The target, a YafO family toxin from a Marinobacter toxin-antitoxin system: MVAVFTSKIIEDSMPEGQLKDLVEDFREYKSTGRRPENFGRDVAYDSDVTLKIVREEEVQHIHLKDAESNWPVRAMQFQMTSDCHLLYCPGAMNDDHYLLIAILEPDAHRLARDNNVMHRVGEMAERFRNVY

The starting design, a nanobody numbered sequentially along its chain: EVQLQESGGGLVQAGGSLRLSCAASGSTISGLILGWYRQAPGKQREVVAVIAEDGVAYYVDSVKGRFTISRDNAKNTVYLQMNSLKPEDTAVYYCNVRGRRGDPYNEWGKGTLVTVSS

Computed backbone of the complex, before any changes:
């Protein structure tokens, strides 16, 4: 059974009702594979500048559709990109447990190159994955 | 080895509150991860809340804002304060103590029944 947890950062970033909808969409997505309309590319961080902690603690990101996104009806999920990213990680011992860590916006690709930002994300993932 | 005893379960009306306690004996809970899990009839046991050795707590979304896990290392006890109870919270609640990632230590309590009537 998929269990979804949220960080203080993401909780403080949006109204409770919006967060509740995001969590429900995420749970359904991971449980069934059915993609919410606003969930695009879903990938790990995997570049030569990716911090070791981010890679090793399996931090992933989903591109969220924003006002500047143009996703054709026939686009494949990996082609659905944006500059608004939902960062999350799976559990280490419980692969059906997930932590939603943060939303990077409005320039998510630039923010993901900020080592201070991404080290903090990695530490949050590590803490969660030491428990789950 | 830690032995765990839950208490505080019972029958409560929807909207009510209960406080569960889990007393540990035989060894200290300091440095261990403490949790509450529940199992409704015909369902798998599921996580409710976990509190790490440093006091950081994680809650499943269905109980967040209603339930609070806490630990008192001096009393060797973990608590679950349950507010705004709903019929779907009806289950046997289990206390758990375990090590962090890489540590196979894991002990369960015997469970305490919580029944929430509408």
């Amino acid at each position: 059974m998929v269990a979804v947890f949220t960080s203080k950062i993401i909780e403080d970033s949006m109204p409770e009702g919006q967060l509740k909808d995001l969590v429900e969409d995420f749970r359904e997505y991971k449980s069934t594979g059915r993609r919410p309309e606003n969930f695009g590319r879903d990938v790990a961080y995997d570049s030569d500048v990716t911090l070791k902690i981010v890679r090793e603690e399996e931090v992933q990101h989903i591109h969220l559709k924003d006002a500047e996104s143009n996703w054709p009806v026939r686009a494949m999920q990996f082609q659905m990109t944006s500059d608004c990213h939902l960062l999350y990680c799976p559990g280490a011992m419980n692969d059906d447990h997930y932590l939603l860590i943060a939303i990077l916006e409005p320039d998510a690709h630039r923010l993901a190159r900020d080592n201070n930002v991404m080290h903090r994300v990695g530490e949050m993932a590590e803490r969660f994955r030491n428990v789950y | 080895e830690v032995q765990l005893q839950e208490s505080g379960g019972g029958l409560v009306q929807a909207g009510g509150s209960l406080r569960l306690s889990c007393a540990a004996s035989g060894s200290t809970i300091s440095g261990l991860i403490l949790g509450w899990y529940r199992q409704a009839p015909g369902k798998q046991r599921e996580v409710v809340a976990v509190i790490a050795e440093d006091g950081v707590a994680y809650y499943v979304d269905s109980v967040k804002g209603r339930f609070t896990i806490s630990r008192d290392n001096a009393k060797n006890t973990v608590y679950l304060q349950m507010n705004s109870l709903k019929p779907e919270d009806t289950a046997v609640y289990y206390c758990n103590v375990r090590g962090r990632r890489g540590d196979p230590y894991n002990e369960w309590g015997k469970g305490t029944l919580v029944t929430v009537s509408s």

The site combined the target's strand residues Phe5, Thr6 and His97 with its C-terminal stretch, Arg127 to Tyr132, and nearby helices and loops. All structures and binding effects here were computational predictions, not experimental measurements.

At the start, the binder's framework Val47 and CDR2 residues Val50 and Tyr58 lay against a hydrophobic patch formed by target Phe5, Phe128, Val131 and Tyr132. Framework Asp61 and Lys64 made salt bridges to target Arg27 and Glu11, and CDR3 Arg101 made another to target Glu57. Each variant was built on, and compared with, the best design so far, the incumbent.

At first pass, methionine in place of the binder's Tyr59, in CDR2, seemed to help predicted binding. The tyrosine had only grazed target Val4 and Phe5, and methionine grazed just Phe5. The gain may have come through its neighbours: binder Tyr58 acquired a hydrogen bond to the target's Phe128 backbone and Val60 settled against Phe5, although binder Arg100 left target Asn130. This variant became the incumbent.

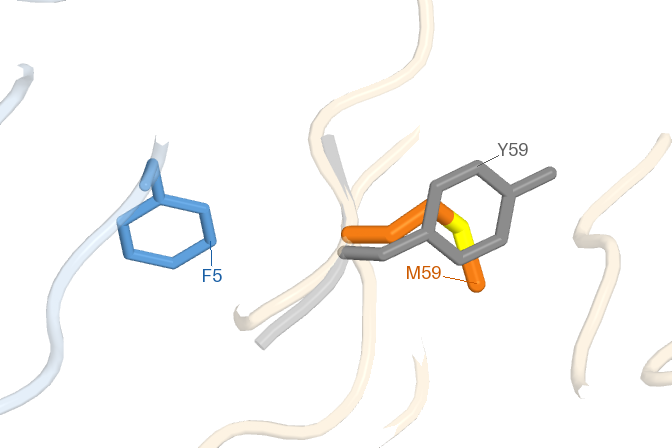
Methionine in place of Tyr59 near target Phe5, with the old side chain gray, the new one orange and target residues blue. Dashes in these pictures mark polar contacts in a single prediction; the discussion ignores those that don't recur across predictions.

Set against that incumbent, tryptophan in place of binder Tyr58 was predicted to be about equivalent. The larger ring kept tyrosine's hydrophobic partners and also reached target Leu99, Met124 and Arg127. However, the hydrogen bond to Phe128 disappeared, as did those between binder Arg101 and target Asn130. Extra packing and lost polar contacts may have cancelled, and Tyr58 stayed.

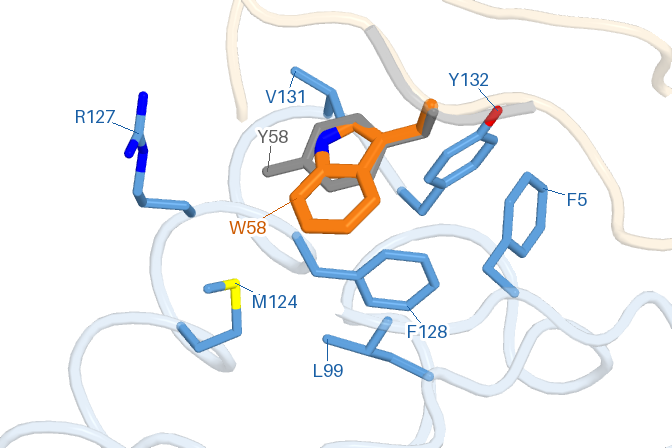
Tryptophan in place of Tyr58, with target Phe5, Leu99, Met124, Arg127, Phe128, Val131 and Tyr132.

With glutamate in place of binder Asp54 in CDR2 and leucine in place of Arg98 in CDR3, predicted binding appeared greatly diminished, and the complex could not be modelled reliably. Asp54 had made no lasting contact, whereas Arg98 had hydrogen-bonded to the backbone of target Val131. A leucine side chain cannot supply that bond, but the blame could not be divided between the substitutions. Neither was kept.

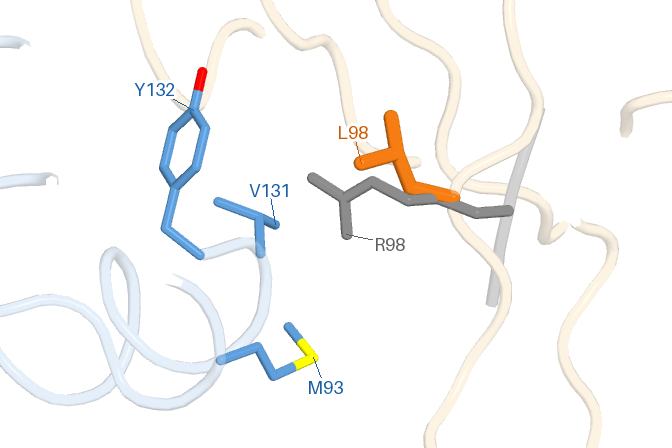
Leucine in place of Arg98, laid onto the earlier design's pose, with target Met93, Val131 and Tyr132.

Proline in place of binder Met59 appeared to improve predicted binding. Like methionine, it only brushed target Phe5. Nearby, the backbones of binder Val50 and Tyr58 gained hydrogen bonds to target Tyr132, while Tyr58 gave up its Phe5 packing and its bond to Phe128, and binder Arg101 lost a backbone bond to target Asn130. Proline restricts backbone rotation and may have held this segment in a shape suited to Tyr132. It was carried forward.

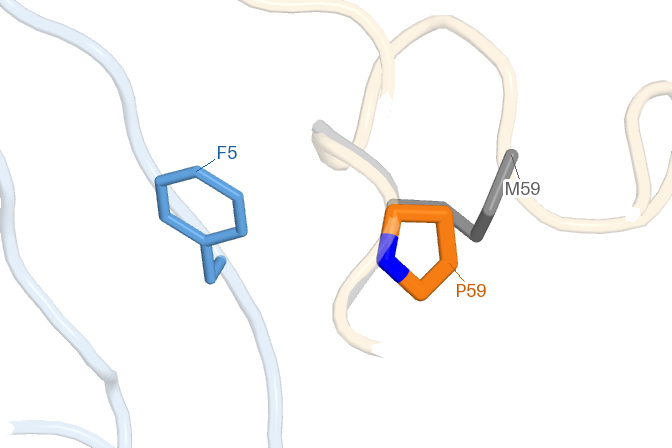
Proline in place of Met59, beside target Phe5.

On first inspection, phenylalanine in place of binder Arg101 seemed to hurt predicted binding badly, leaving no trustworthy pose. Arginine had paired with target Glu57 and lain against Ala92, Met93, Arg129 and Asn130, despite the like charge of Arg129. An uncharged ring cannot form that salt bridge, a likely reason for the loss. Arg101 stayed.

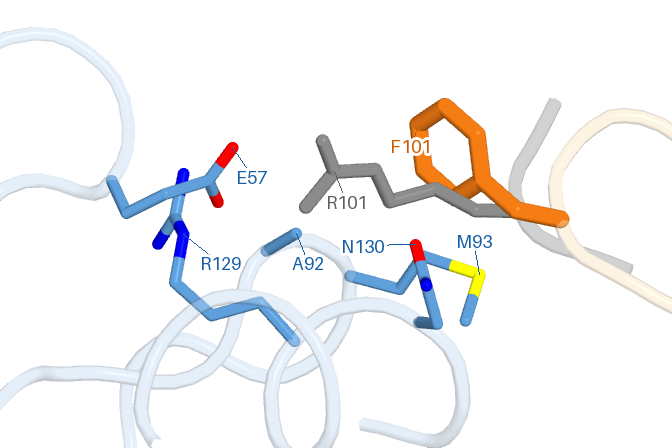
Phenylalanine in place of Arg101, with target Glu57, Ala92, Met93, Arg129 and Asn130.

Compared with the incumbent, isoleucine in place of binder Ala52, in CDR2, was predicted to be far worse. It turned alanine's marginal contact with target Val131 into real packing, and binder Arg101 regained hydrogen bonds to target Asn130. Yet the backbone bond from binder Val50 to target Tyr132 was lost. The branched side chain may have been too bulky to let CDR2 sit properly, and it was dropped.

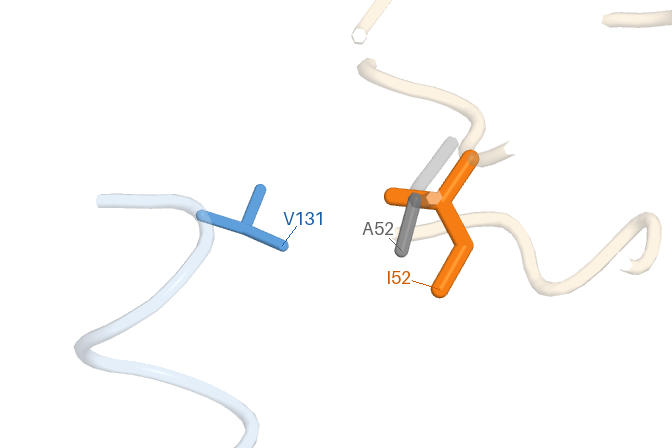
Isoleucine in place of Ala52, beside target Val131.

In the presence of phenylalanine in place of binder Asp54, predicted binding appeared sharply diminished. In the incumbent, aspartate just reached target Arg127, whereas the ring found no steady partner. Elsewhere, binder Val60 and Arg98 even gained packing on target Ala3 and Met93. The contacts did not explain so large a loss, and Asp54 remained.

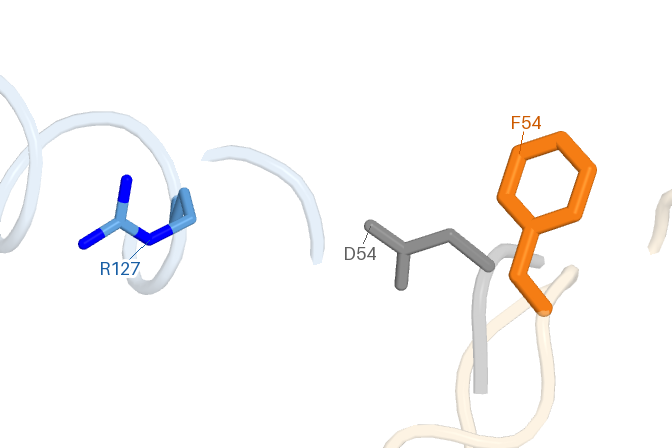
Phenylalanine in place of Asp54, near target Arg127.

Threonine in place of binder Tyr58 appeared to impair predicted binding severely. Tyrosine had covered target Arg127, Phe128, Val131 and Tyr132, while threonine reached only Val131 and lacked the backbone bond to Tyr132. The pose shifted, separating binder Ile33 from target Val131 and binder Val47 from target Phe5, and bringing binder Glu53 near the like-charged target Glu126. A short polar side chain probably could not fill this hydrophobic patch. The incumbent stood.

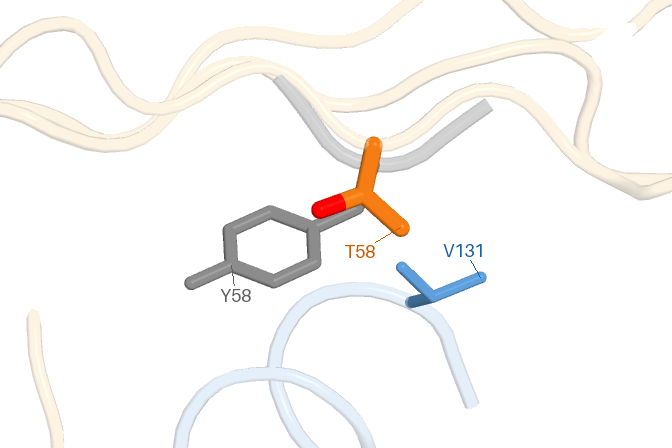
Threonine in place of Tyr58 near target Val131, with the old binder laid onto the new pose.

At a glance, alanine in place of binder Tyr58, together with leucine in place of Arg98, seemed to hurt predicted binding greatly. No dependable pose emerged. The pair removed both the ring covering the hydrophobic patch and the side chain bonded to the target's Val131 backbone. Either loss might have sufficed, and both substitutions were discarded.

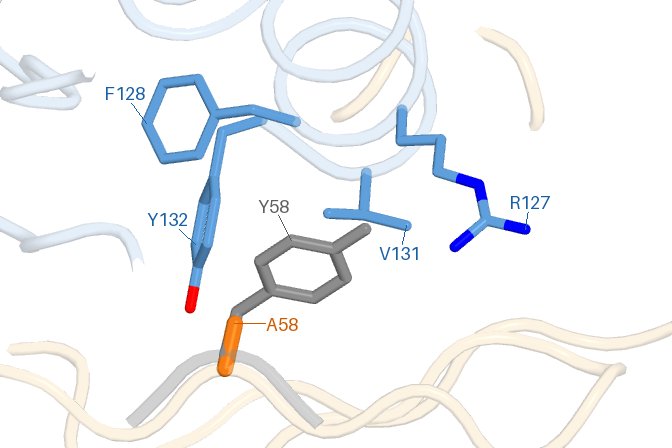
Alanine in place of Tyr58, laid onto the earlier design's pose, with target Arg127, Phe128, Val131 and Tyr132.

Relative to the incumbent, leucine in place of binder Arg101 was predicted to be much worse. Leucine still packed on target Ala92 and Met93 but lost the Glu57 salt bridge and the contacts with Arg129 and Asn130. Binder Val47 also left target Phe5. As with phenylalanine, hydrophobic bulk apparently could not replace the charge, so arginine was retained.

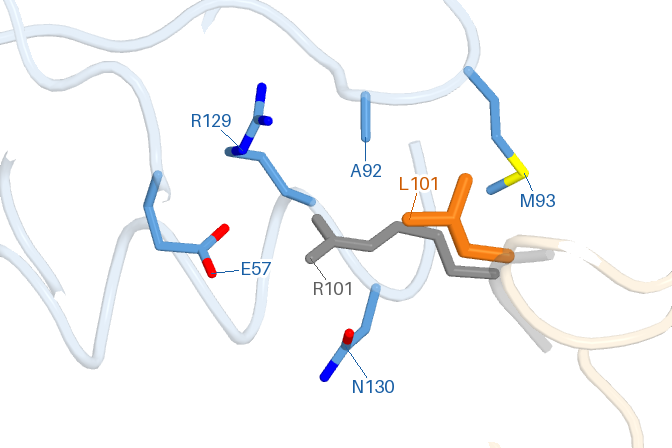
Leucine in place of Arg101, with target Glu57, Ala92, Met93, Arg129 and Asn130.

With glycine in place of binder Pro59, predicted binding appeared strongly diminished. Both residues merely skimmed target Phe5, but the backbone bonds from binder Val50 and Tyr58 to target Tyr132, which had arrived with proline, vanished. Gains elsewhere, including renewed packing of Tyr58 on Phe5, did not compensate. Glycine is the most flexible residue, so this supported a role for backbone restraint. Pro59 stayed.

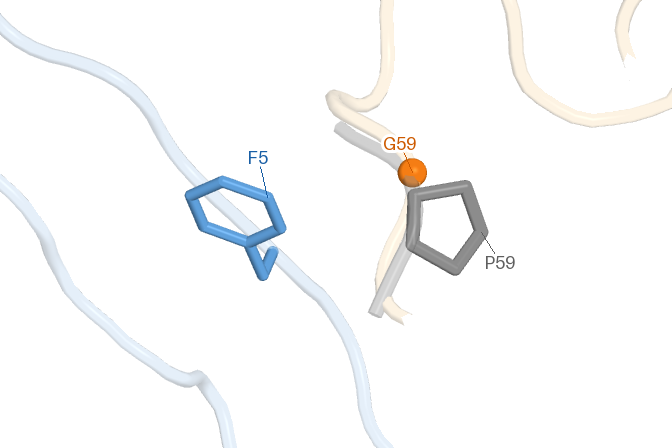
Glycine in place of Pro59, beside target Phe5.

Threonine in place of binder Val50 appeared to improve predicted binding. Nearly the same shape as valine, it preserved the packing on target Val131 and Tyr132 and the backbone bond to Tyr132. Its hydroxyl added a further hydrogen bond to Tyr132, and binder Val60 gained packing on target Ala3. Adding a polar partner without adding bulk probably explained the benefit. This variant became the incumbent.

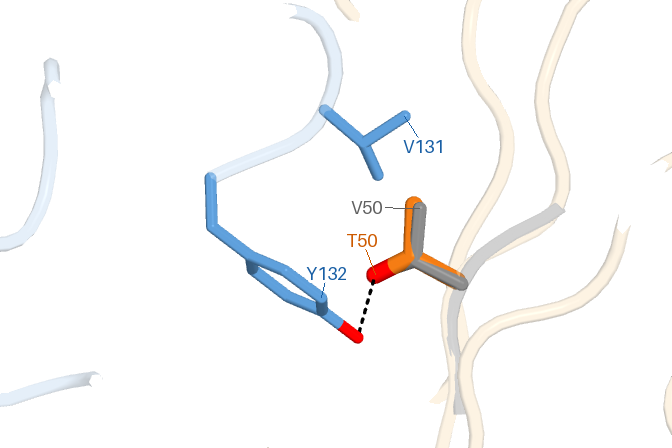
Threonine in place of Val50, with target Val131 and Tyr132.

On a quick look, asparagine in place of binder Tyr58, combined with tryptophan in place of Arg101, seemed to hurt predicted binding severely, and the binder could not be placed with confidence. The variant gave up both the large side chain on the hydrophobic patch and the charge facing target Glu57. This agreed with earlier single substitutions, though the separate effects were unknown. Neither was kept.

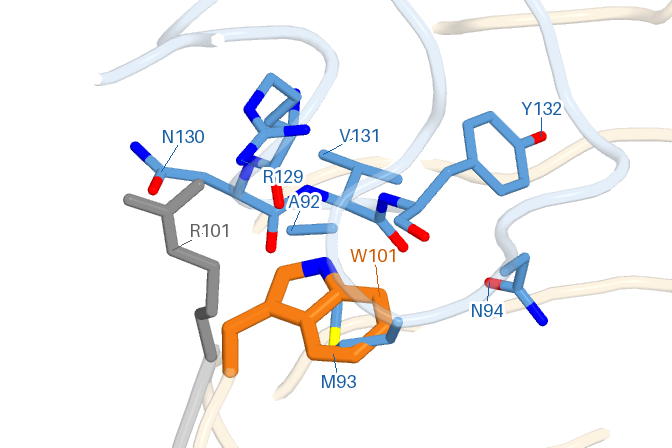
Tryptophan in place of Arg101, laid onto the earlier design's pose, with target Ala92, Met93, Asn94 and Arg129 to Tyr132.

Against the incumbent, lysine in place of binder Arg101 was predicted to be worse. It kept the salt bridge to target Glu57 and the packing on Ala92, but no longer packed on Arg129 or Asn130, while remaining near Arg129's positive charge. The loss was milder than with uncharged replacements, suggesting that charge mattered and that arginine's longer reach and flat guanidinium group added something more. Arg101 remained.

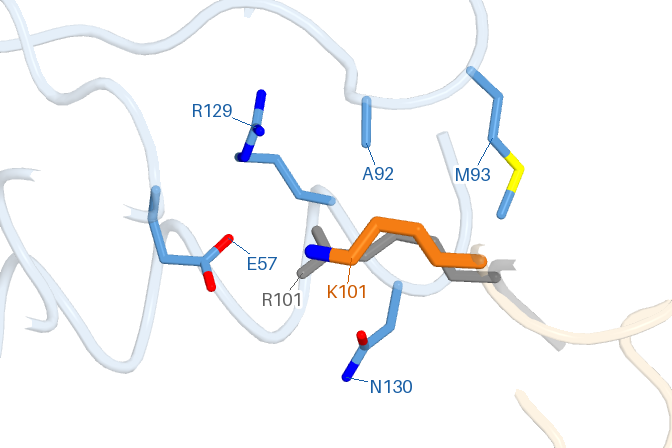
Lysine in place of Arg101, with target Glu57, Ala92, Met93, Arg129 and Asn130.

In the presence of tryptophan in place of binder Val56 and leucine in place of Tyr58, both in CDR2, predicted binding appeared enhanced. Valine had scarcely reached target Arg127, whereas tryptophan packed on Arg127, Phe128 and Val131. Leucine packed on target Phe5, Phe128 and Tyr132 and kept the backbone bond to Tyr132. Binder Arg101 traded packing on target Asn130 for a hydrogen bond. The new residues seemed to share the surface tyrosine had covered, though neither was tested alone. Both were kept.

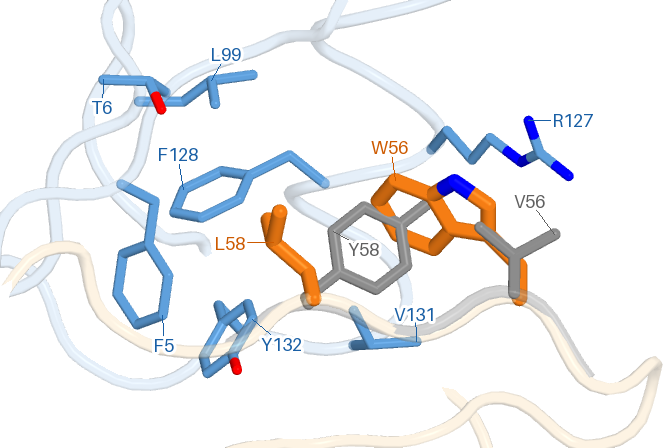
Tryptophan in place of Val56 and leucine in place of Tyr58, with target Phe5, Thr6, Leu99, Arg127, Phe128, Val131 and Tyr132.

That variant was the best overall. Carrying Thr50, Trp56, Leu58 and Pro59, it had a confidently modelled interface and was predicted to bind far better than the starting design.

The final design: EVQLQESGGGLVQAGGSLRLSCAASGSTISGLILGWYRQAPGKQREVVATIAEDGWALPVDSVKGRFTISRDNAKNTVYLQMNSLKPEDTAVYYCNVRGRRGDPYNEWGKGTLVTVSS

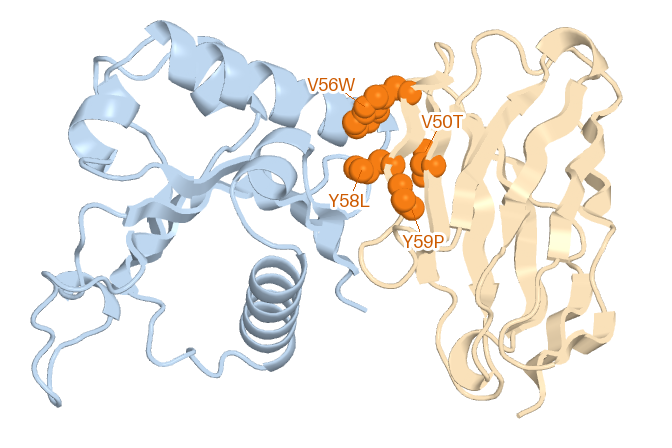
The whole final complex, with the target pale blue, the binder pale orange and side chains that differ from the start as orange spheres.

For this target, the predictions favored substantial hydrophobic cover of Phe5, Phe128, Val131 and Tyr132, supplied by an aromatic ring at binder position 58 or, better, by Leu58 together with Trp56. They favored hydrogen bonds to target Tyr132, with threonine at binder position 50 and a restraining proline at 59, and arginine at 101 facing target Glu57. Binder Val47, Asp61, Lys64 and Arg98 also contacted the target in the final model, but none was varied alone. The predictions disfavored a short side chain at binder position 58, glycine at 59, added hydrophobic bulk at 52 or 54, and replacement of Arg101, especially by an uncharged residue.